User: An arginine on the target, a DUF2642 domain-containing protein from Bacillales, sits among a leucine and two aspartates of an antibody Fv. How is the site arranged around it?

Target: MISDEQLNEYRISGEKIRVVRDGLESNDIKGIVLAWDETQVMIRRPNRRVVKLDRNYIFQPFTEPRADVLS

Starting Fv: VH: QVQLVQSGAEVKKPGSSVKVSCKASGGNFLASVFSWVRQAPGQGLEYLGYIVPDDGDARYNQKFKGRVTITADKSTSTAYMELSSLRSEDTAVYYCARQVYGTPYGDPFLYWGQGTMVTVSS VL: DVVMTQSPLSLPVTLGQPASISCRSSQSVLYEDIVNMLYWFQQRPGQSPRRLIYKASNRASGVPDRFSGSGSGTDFTLKISRVEAEDVGVYYCMQDFQLPDTFGQGTKLEIK

Co-folded model of the target and the binder:
């Protein structure tokens, strides 16, 4: 589970985040970290909508190589 | 440094189409969001829509009812806006604007192009 | 669509004096009680717009500290503590709470 410290760094930097949900890249969510709680992270997408995502997903910088979910 | 350079002014007849280009330099083109905004002479700003070059996600202001198409060419780092079925009320300066990540909360319209005057007259 | 209403639309100000511009939205632009999706832009004569304030109250990089934004929900204010000649232009508020992004009508600031 991603730490509060890392999420706060993403929120402050405003960098684009890739959220890897499963082995299919087409299912990734991309956007910026807006807020979070113990179980969920709010990501704001380019279409202005915010989605609440399971905090156990992989949250990584868009520019880094996509994490392998089944490694 | 981040710059947006748009194509030159155009004069068009009613019923035709115009395609305006916006060449980006600096920053990560694929990570960006490109938006288009227009301004009729002496008037305010009106949002047309956006594109995300990374995945081709594009959305449009429904006011234009499919007359606007926004695209991106990754190989040339260029965003495009095409407006079809032109009318005299489409006479405006058309701006591209770019969101570049790395600012708190990922703010829209951080960088603006110089604008492209499109005049629609018979 | 979210309607953005500015007042005044014309703002003559004596050089060195304060200026204040109001922006109201037809619905709240405060997302999840956390952040106001409200922005201020400046358009100098003959130029493209530039961003002044993001998220209601944060100055963009390179914007002088005489500019400040405040407000929440539906009521927002842009203030210039001491107007300088270079501040002449049109000021727009904008929401990006929901598509389409919408702008206020603009406030033309002039030196009288």
């Amino acid at each position: 589970m991603i730490s509060d410290e890392q999420l706060n760094e993403y929120r402050i930097s405003g960098e684009k985040i890739r959220v890897v949900r499963d082995g299919l890249e087409s299912n990734d969510i991309k956007g910026i970290v807006l807020a979070w709680d113990e179980t969920q992270v709010m990501i704001r997408r380019p279409n202005r909508r915010v989605v609440k995502l399971d905090r156990n997903y992989i949250f990584q910088p868009f520019t880094e190589p996509r994490a392998d979910v089944l490694s | 440094q981040v710059q947006l350079v748009q194509s030159g002014a155009e004069v068009k007849k009613p019923g035709s189409s115009v395609k305006v280009s916006c060449k980006a330099s600096g920053g990560n083109f694929l990570a960006s969001v490109f938006s288009w905004v227009r301004q009729a002479p002496g008037q305010g700003l009106e949002y047309l829509g956006y594109i995300v070059p990374d995945d081709g996600d594009a959305r449009y202001n429904q006011k234009f009812k499919g007359r606007v198409t926004i695209t991106a060419d990754k190989s040339t780092s260029t965003a495009y806006m095409e407006l079809s079925s032109l009318r005299s009320e489409d006479t405006a300066v058309y701006y591209c604007a770019r969101q570049v990540y790395g600012t708190p909360y990922g703010d829209p319209f951080l960088y603006w192009g110089q604008g492209t005057m499109v005049t629609v007259s018979s | 669509d979210v309607v953005m209403t500015q007042s005044p639309l014309s703002l003559p100000v004596t050089l060195g004096q304060p200026a204040s511009i109001s922006c109201r939205s037809s619905q709240s632009v405060l997302y999840e009680d956390i952040v106001n999706m409200l922005y201020w832009f400046q358009q100098r004569p003959g130029q493209s717009p530039r961003r002044l304030i993001y998220k209601a109250s944060n100055r963009a990089s390179g914007v002088p500290d005489r500019f400040s934004g405040s407000g929440s929900g539906t009521d927002f204010t842009l203030k210039i503590s001491r107007v300088e000649a270079e501040d002449v232009g049109v000021y727009y508020c904008m929401q990006d709470f929901q598509l389409p992004d919408t702008f206020g009508q603009g406030t033309k600031l002039e030196i009288k």

Advisor: That is target Arg48, salt-bridged to light-chain (LC) Asp101. The LC also covers target Arg44 and a hydrophobic patch, while the heavy chain (HC) meets target Lys16, Pro46 and Phe62. Numbering is sequential along each chain. All structures and binding outcomes here are predicted, not measured.

User: How does HC Pro104→Tyr + LC Leu99→Asp fare?

Advisor: Predicted binding is far weaker, so the start remains the working design. HC Pro104 skims target residues Arg11 to Gly14, and LC Leu99 rests against target Asn47 and Arg48. The candidate cannot be placed reliably, and either mutation could be responsible.

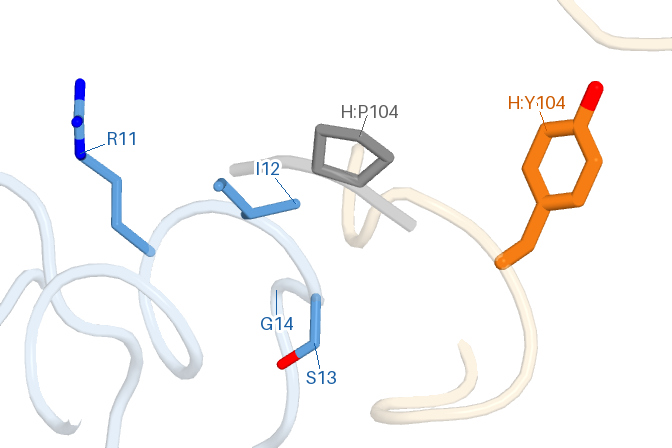
HC Pro104→Tyr overlaid on the earlier pose near target Arg11 to Gly14, with the old side chain gray, the new orange and target residues blue. In every panel, a dashed line is a polar contact in that particular model; the description keeps to bonds found in a majority of the models.

User: And LC Leu99→Phe alone?

Advisor: It is inferior by the score. The ring's position is uncertain, but hydrophobicity alone seems insufficient in this part of CDR-L3; leucine's shape may better fit target Asn47 and Arg48.

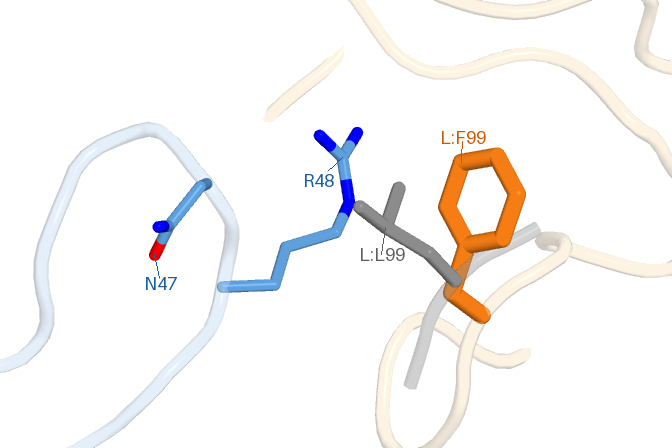
LC Leu99→Phe beside target Asn47 and Arg48.

User: What about HC Tyr50→Arg + HC Tyr105→Leu?

Advisor: Modelled binding is much weaker. HC Tyr50 lies against target Pro46 and Asn47, hydrogen-bonding to the latter's backbone, while HC Tyr105 meets target Arg11. No dependable pose emerges. Arginine may suit this basic surface poorly, though its effect is not isolated.

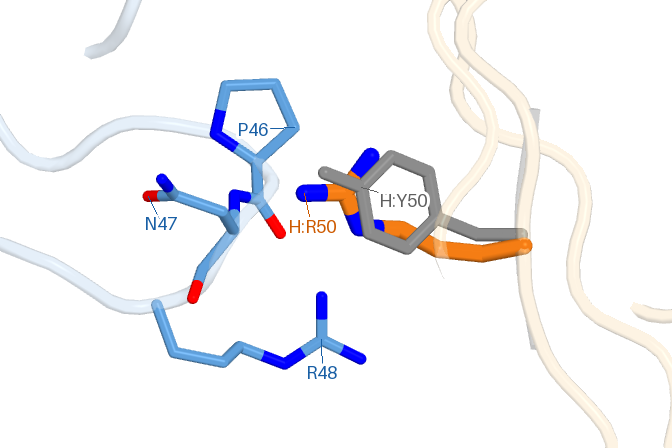
HC Tyr50→Arg overlaid on the earlier pose, with target Pro46, Asn47 and Arg48.

User: HC Leu30→Lys + HC Thr103→Gly?

Advisor: By the score, this candidate is far inferior. HC Leu30 grazes target Lys16 and Phe62, and HC Thr103 shares a backbone hydrogen bond with target Ser13. Charge repulsion or a looser CDR-H3 is plausible, but the new contacts are unresolved.

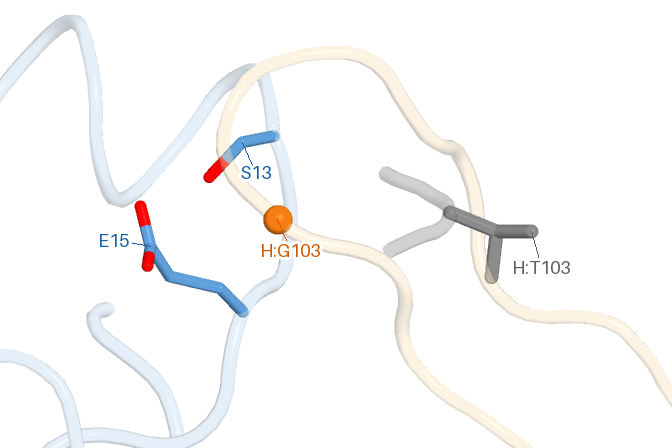
HC Thr103→Gly overlaid on the earlier pose, with target Ser13 and Glu15.

User: What happens with HC Tyr101→Lys + LC Tyr31→Asp?

Advisor: Predicted binding weakens sharply. HC Tyr101 nestles against target Glu15, Lys16 and Ile32, and LC Tyr31 covers target Leu34 and Val50. Trading both rings for charges probably sacrifices that packing, although no trustworthy pose shows it.

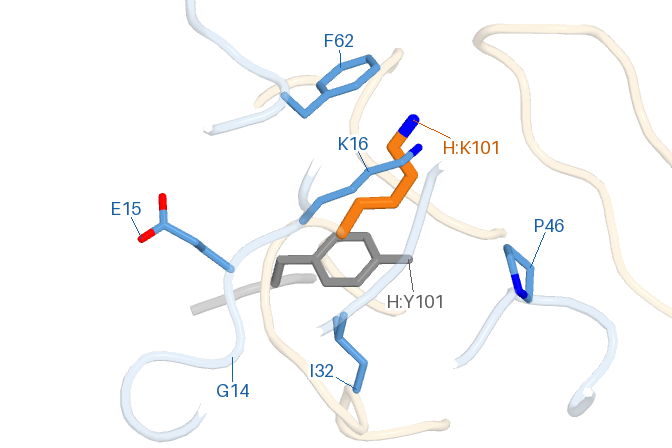
HC Tyr101→Lys overlaid on the earlier pose, with target residues including Glu15, Lys16 and Ile32.

User: LC Glu32→Leu + LC Leu99→Glu?

Advisor: The pair is inferior by the score. LC Glu32 ordinarily leans on target Met42, and LC Leu99 on target Asn47 and Arg48. Leucine near methionine and an acid near arginine sound complementary, yet the complex is uncertain and the contacts leave the result unexplained.

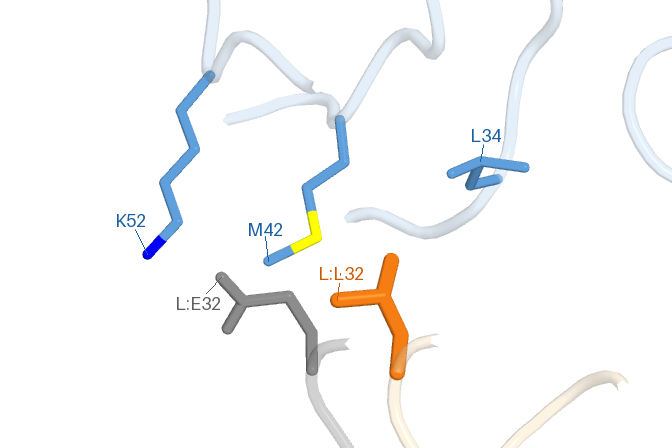
LC Glu32→Leu with target Leu34, Met42 and Lys52.

User: How about HC Tyr101→Phe + LC Asp96→Leu?

Advisor: Binding is expected to be far weaker. Phenylalanine keeps the HC ring, whereas leucine cannot reproduce the salt bridge from LC Asp96 to target Arg44. That loss is a plausible cause, but with paired mutations and no settled pose, the missing hydroxyl may also matter.

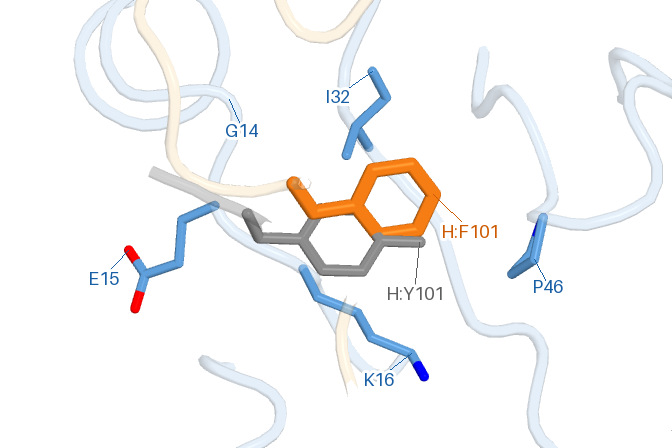
HC Tyr101→Phe with target Gly14, Glu15, Lys16, Ile32 and Pro46.

User: And HC Tyr101→Ala by itself?

Advisor: It is far inferior by the score. The candidate has no reliable placement, but this lone mutation suggests that the large side chain against target Glu15, Lys16 and Ile32 is an anchor a methyl group cannot replace.

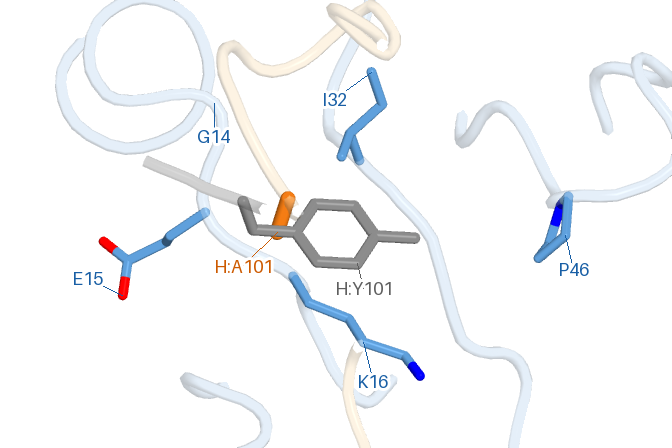
HC Tyr101→Ala overlaid on the earlier pose, with target residues including Glu15, Lys16 and Ile32.

User: What does HC Gly102→Thr do?

Advisor: It makes computed binding much weaker. The glycine brushes target Ser13, Gly14 and Glu15. Threonine's position is unresolved; its branched side chain may crowd that stretch or disfavor a backbone turn that glycine allows.

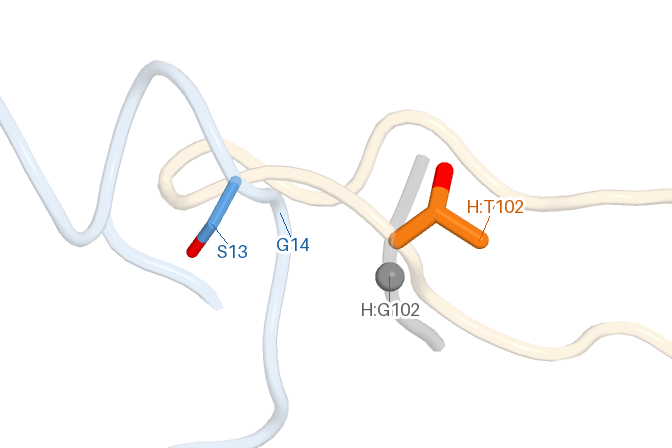
HC Gly102→Thr overlaid on the earlier pose, with target Ser13 and Gly14.

User: LC Met37→Phe?

Advisor: Predicted binding is stronger, and this becomes the working design. Methionine contacts target Arg44; phenylalanine keeps that contact and reaches target Leu34. Nearby, LC Ile34 gains packing against target Ala35 and Met42. The broad, rigid ring may seat CDR-L1 better on the hydrophobic patch.

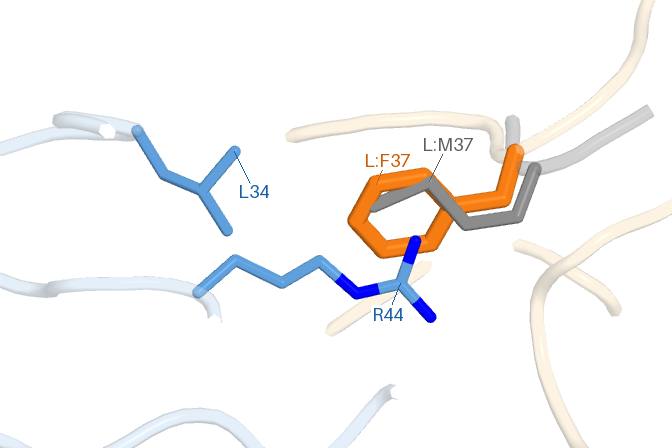
LC Met37→Phe with target Leu34 and Arg44.

User: What about HC Tyr105→Asp?

Advisor: The score is essentially unchanged, so the mutation is not kept. In the working design this tyrosine now has no persistent target contact, and aspartate makes none either.

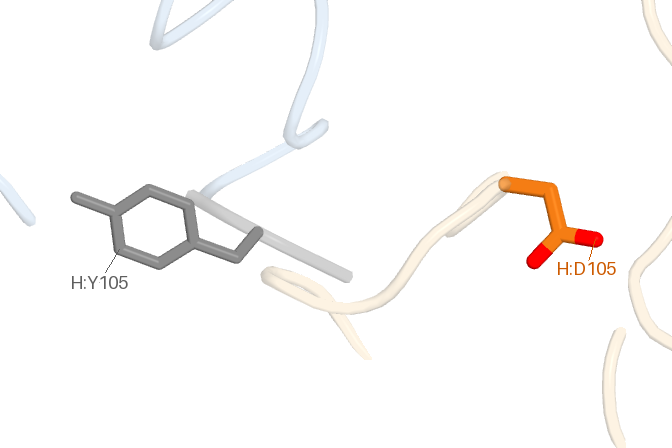
HC Tyr105→Asp, with the old binder overlaid on the new pose and no target residue close enough to draw.

User: HC Ala31→Phe + HC Pro104→Tyr?

Advisor: This candidate is far inferior by the score. HC Ala31 sits against target Phe62, while HC Pro104 now lacks a stable partner. Neither ring can be located confidently. Crowding in CDR-H1 or losing proline's constraint on CDR-H3 could explain it.

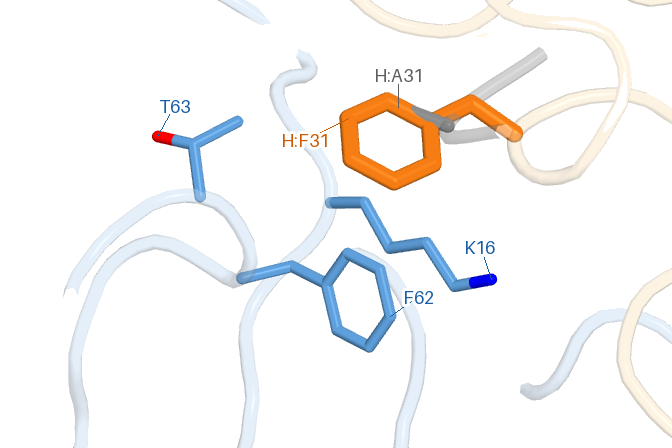
HC Ala31→Phe with target Lys16, Phe62 and Thr63.

User: How does HC Thr103→Ile + LC Leu99→Asp compare?

Advisor: Its predicted binding is far weaker. HC Thr103 now only grazes target Ser13, while LC Leu99 still meets target Asn47 and Arg48. The new arrangement is unclear. Every candidate replacing that leucine loses ground, though isoleucine may contribute here.

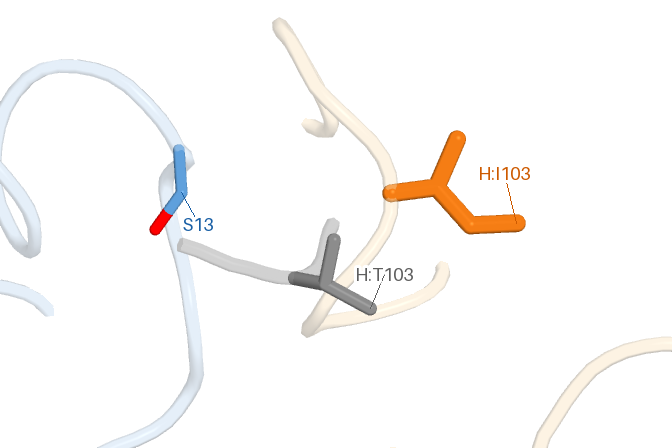
HC Thr103→Ile overlaid on the earlier pose, with target Ser13.

User: And HC Val52→Asp + HC Tyr105→Asp?

Advisor: The pair is superior by the score, and both enter the working design. HC Val52 presses on target Pro46; its replacement lightly touches Pro46 and Lys16. HC Leu30 gains a backbone hydrogen bond to target Lys16, while HC Asp105 has no lasting contact. Since HC Tyr105→Asp alone is neutral, HC Asp52 probably drives the gain, perhaps by bringing negative charge near the lysine.

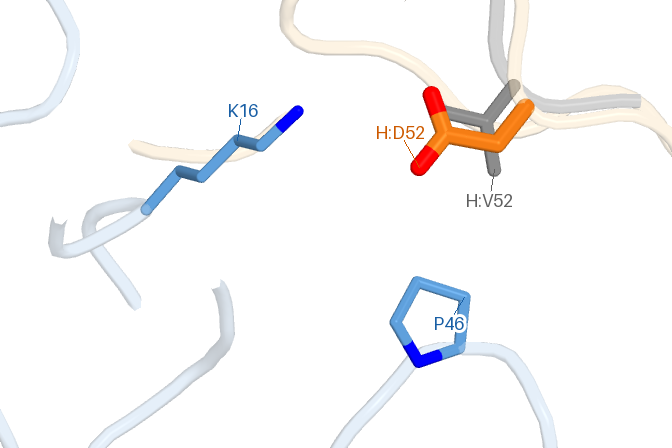
HC Val52→Asp with target Lys16 and Pro46.

User: LC Ile34→Leu?

Advisor: Predicted binding stays about level, and isoleucine is retained. It contacts target Ala35 and Met42, whereas leucine keeps only Met42, suggesting some latitude in hydrophobic shape here.

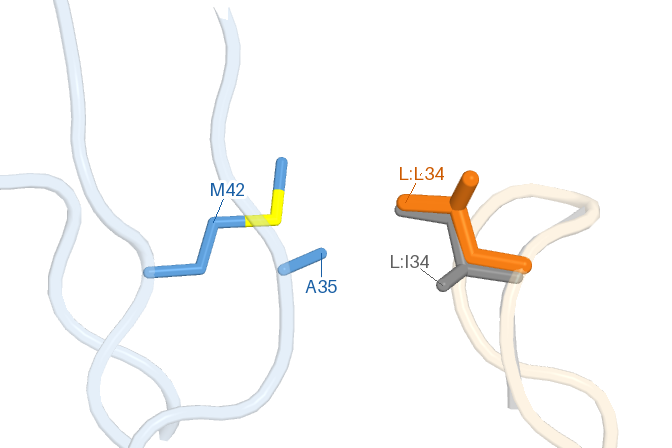
LC Ile34→Leu with target Ala35 and Met42.

User: What of HC Val100→Leu + HC Thr103→Ser?

Advisor: Predicted binding is far stronger, and both carry forward. Neither residue at HC position 100 steadily engages the target, and serine, like threonine, just brushes target Ser13. HC Asp54 even loses its packing against target Phe62. These contacts do not explain the gain; CDR-H3 may settle more favorably, but neither mutation can be credited alone.

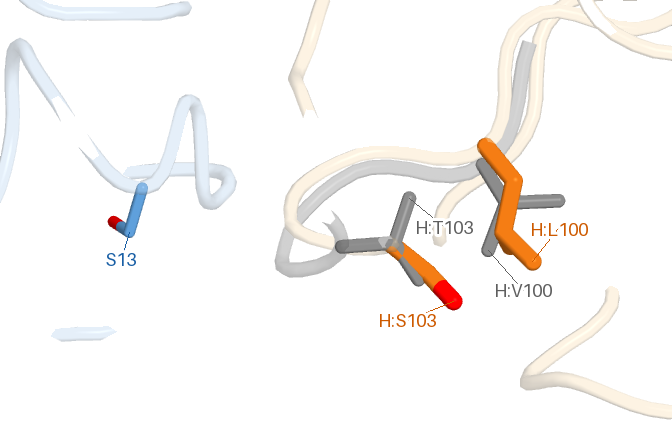
HC Val100→Leu + HC Thr103→Ser with target Ser13.

User: Which design leads overall?

Advisor: That candidate, which is far superior to the start by the score. It carries HC Val52→Asp + HC Val100→Leu + HC Thr103→Ser + HC Tyr105→Asp + LC Met37→Phe.

Its sequence: VH: QVQLVQSGAEVKKPGSSVKVSCKASGGNFLASVFSWVRQAPGQGLEYLGYIDPDDGDARYNQKFKGRVTITADKSTSTAYMELSSLRSEDTAVYYCARQLYGSPDGDPFLYWGQGTMVTVSS VL: DVVMTQSPLSLPVTLGQPASISCRSSQSVLYEDIVNFLYWFQQRPGQSPRRLIYKASNRASGVPDRFSGSGSGTDFTLKISRVEAEDVGVYYCMQDFQLPDTFGQGTKLEIK

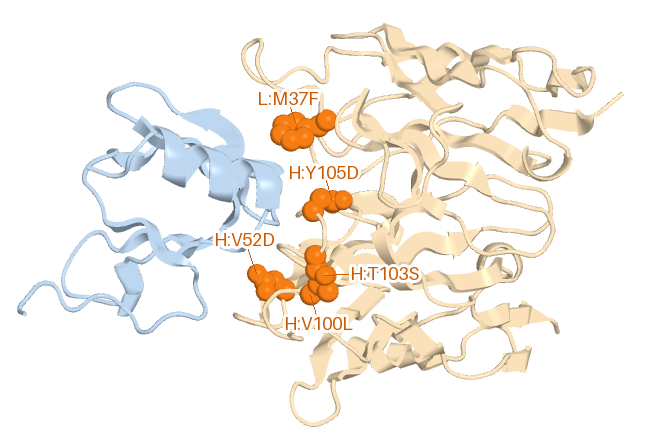
The whole final complex, target pale blue and binder pale orange, with side chains that differ from the start as orange spheres.

User: What does this target want from a binder?

Advisor: The predictions favor acids facing its basic residues. In the final model, HC Asp52 and Asp54 form salt bridges with target Lys16, and HC Asp54 also with target Lys30. LC Glu32, Asp96 and Asp101 pair with target Lys52, Arg44 and Arg48, respectively.

They also favor aromatic packing: HC Tyr101 against target Glu15, Lys16 and Ile32, HC Tyr50 against target Pro46 and Asn47, and LC Tyr31 and Phe37 around target Leu34. Leucine suits LC position 99, and CDR-H3 does best with HC Leu100 and Ser103 together, plus HC Gly102, whose backbone hydrogen-bonds to target Gly14.

Single mutations argue against trimming HC Tyr101 to alanine, enlarging HC Gly102 or putting phenylalanine at LC position 99. Paired mutations suggest, less firmly, avoiding charges in place of the packing tyrosines or LC Leu99, bulky rings at HC positions 31 and 104, and the loss of LC Asp96.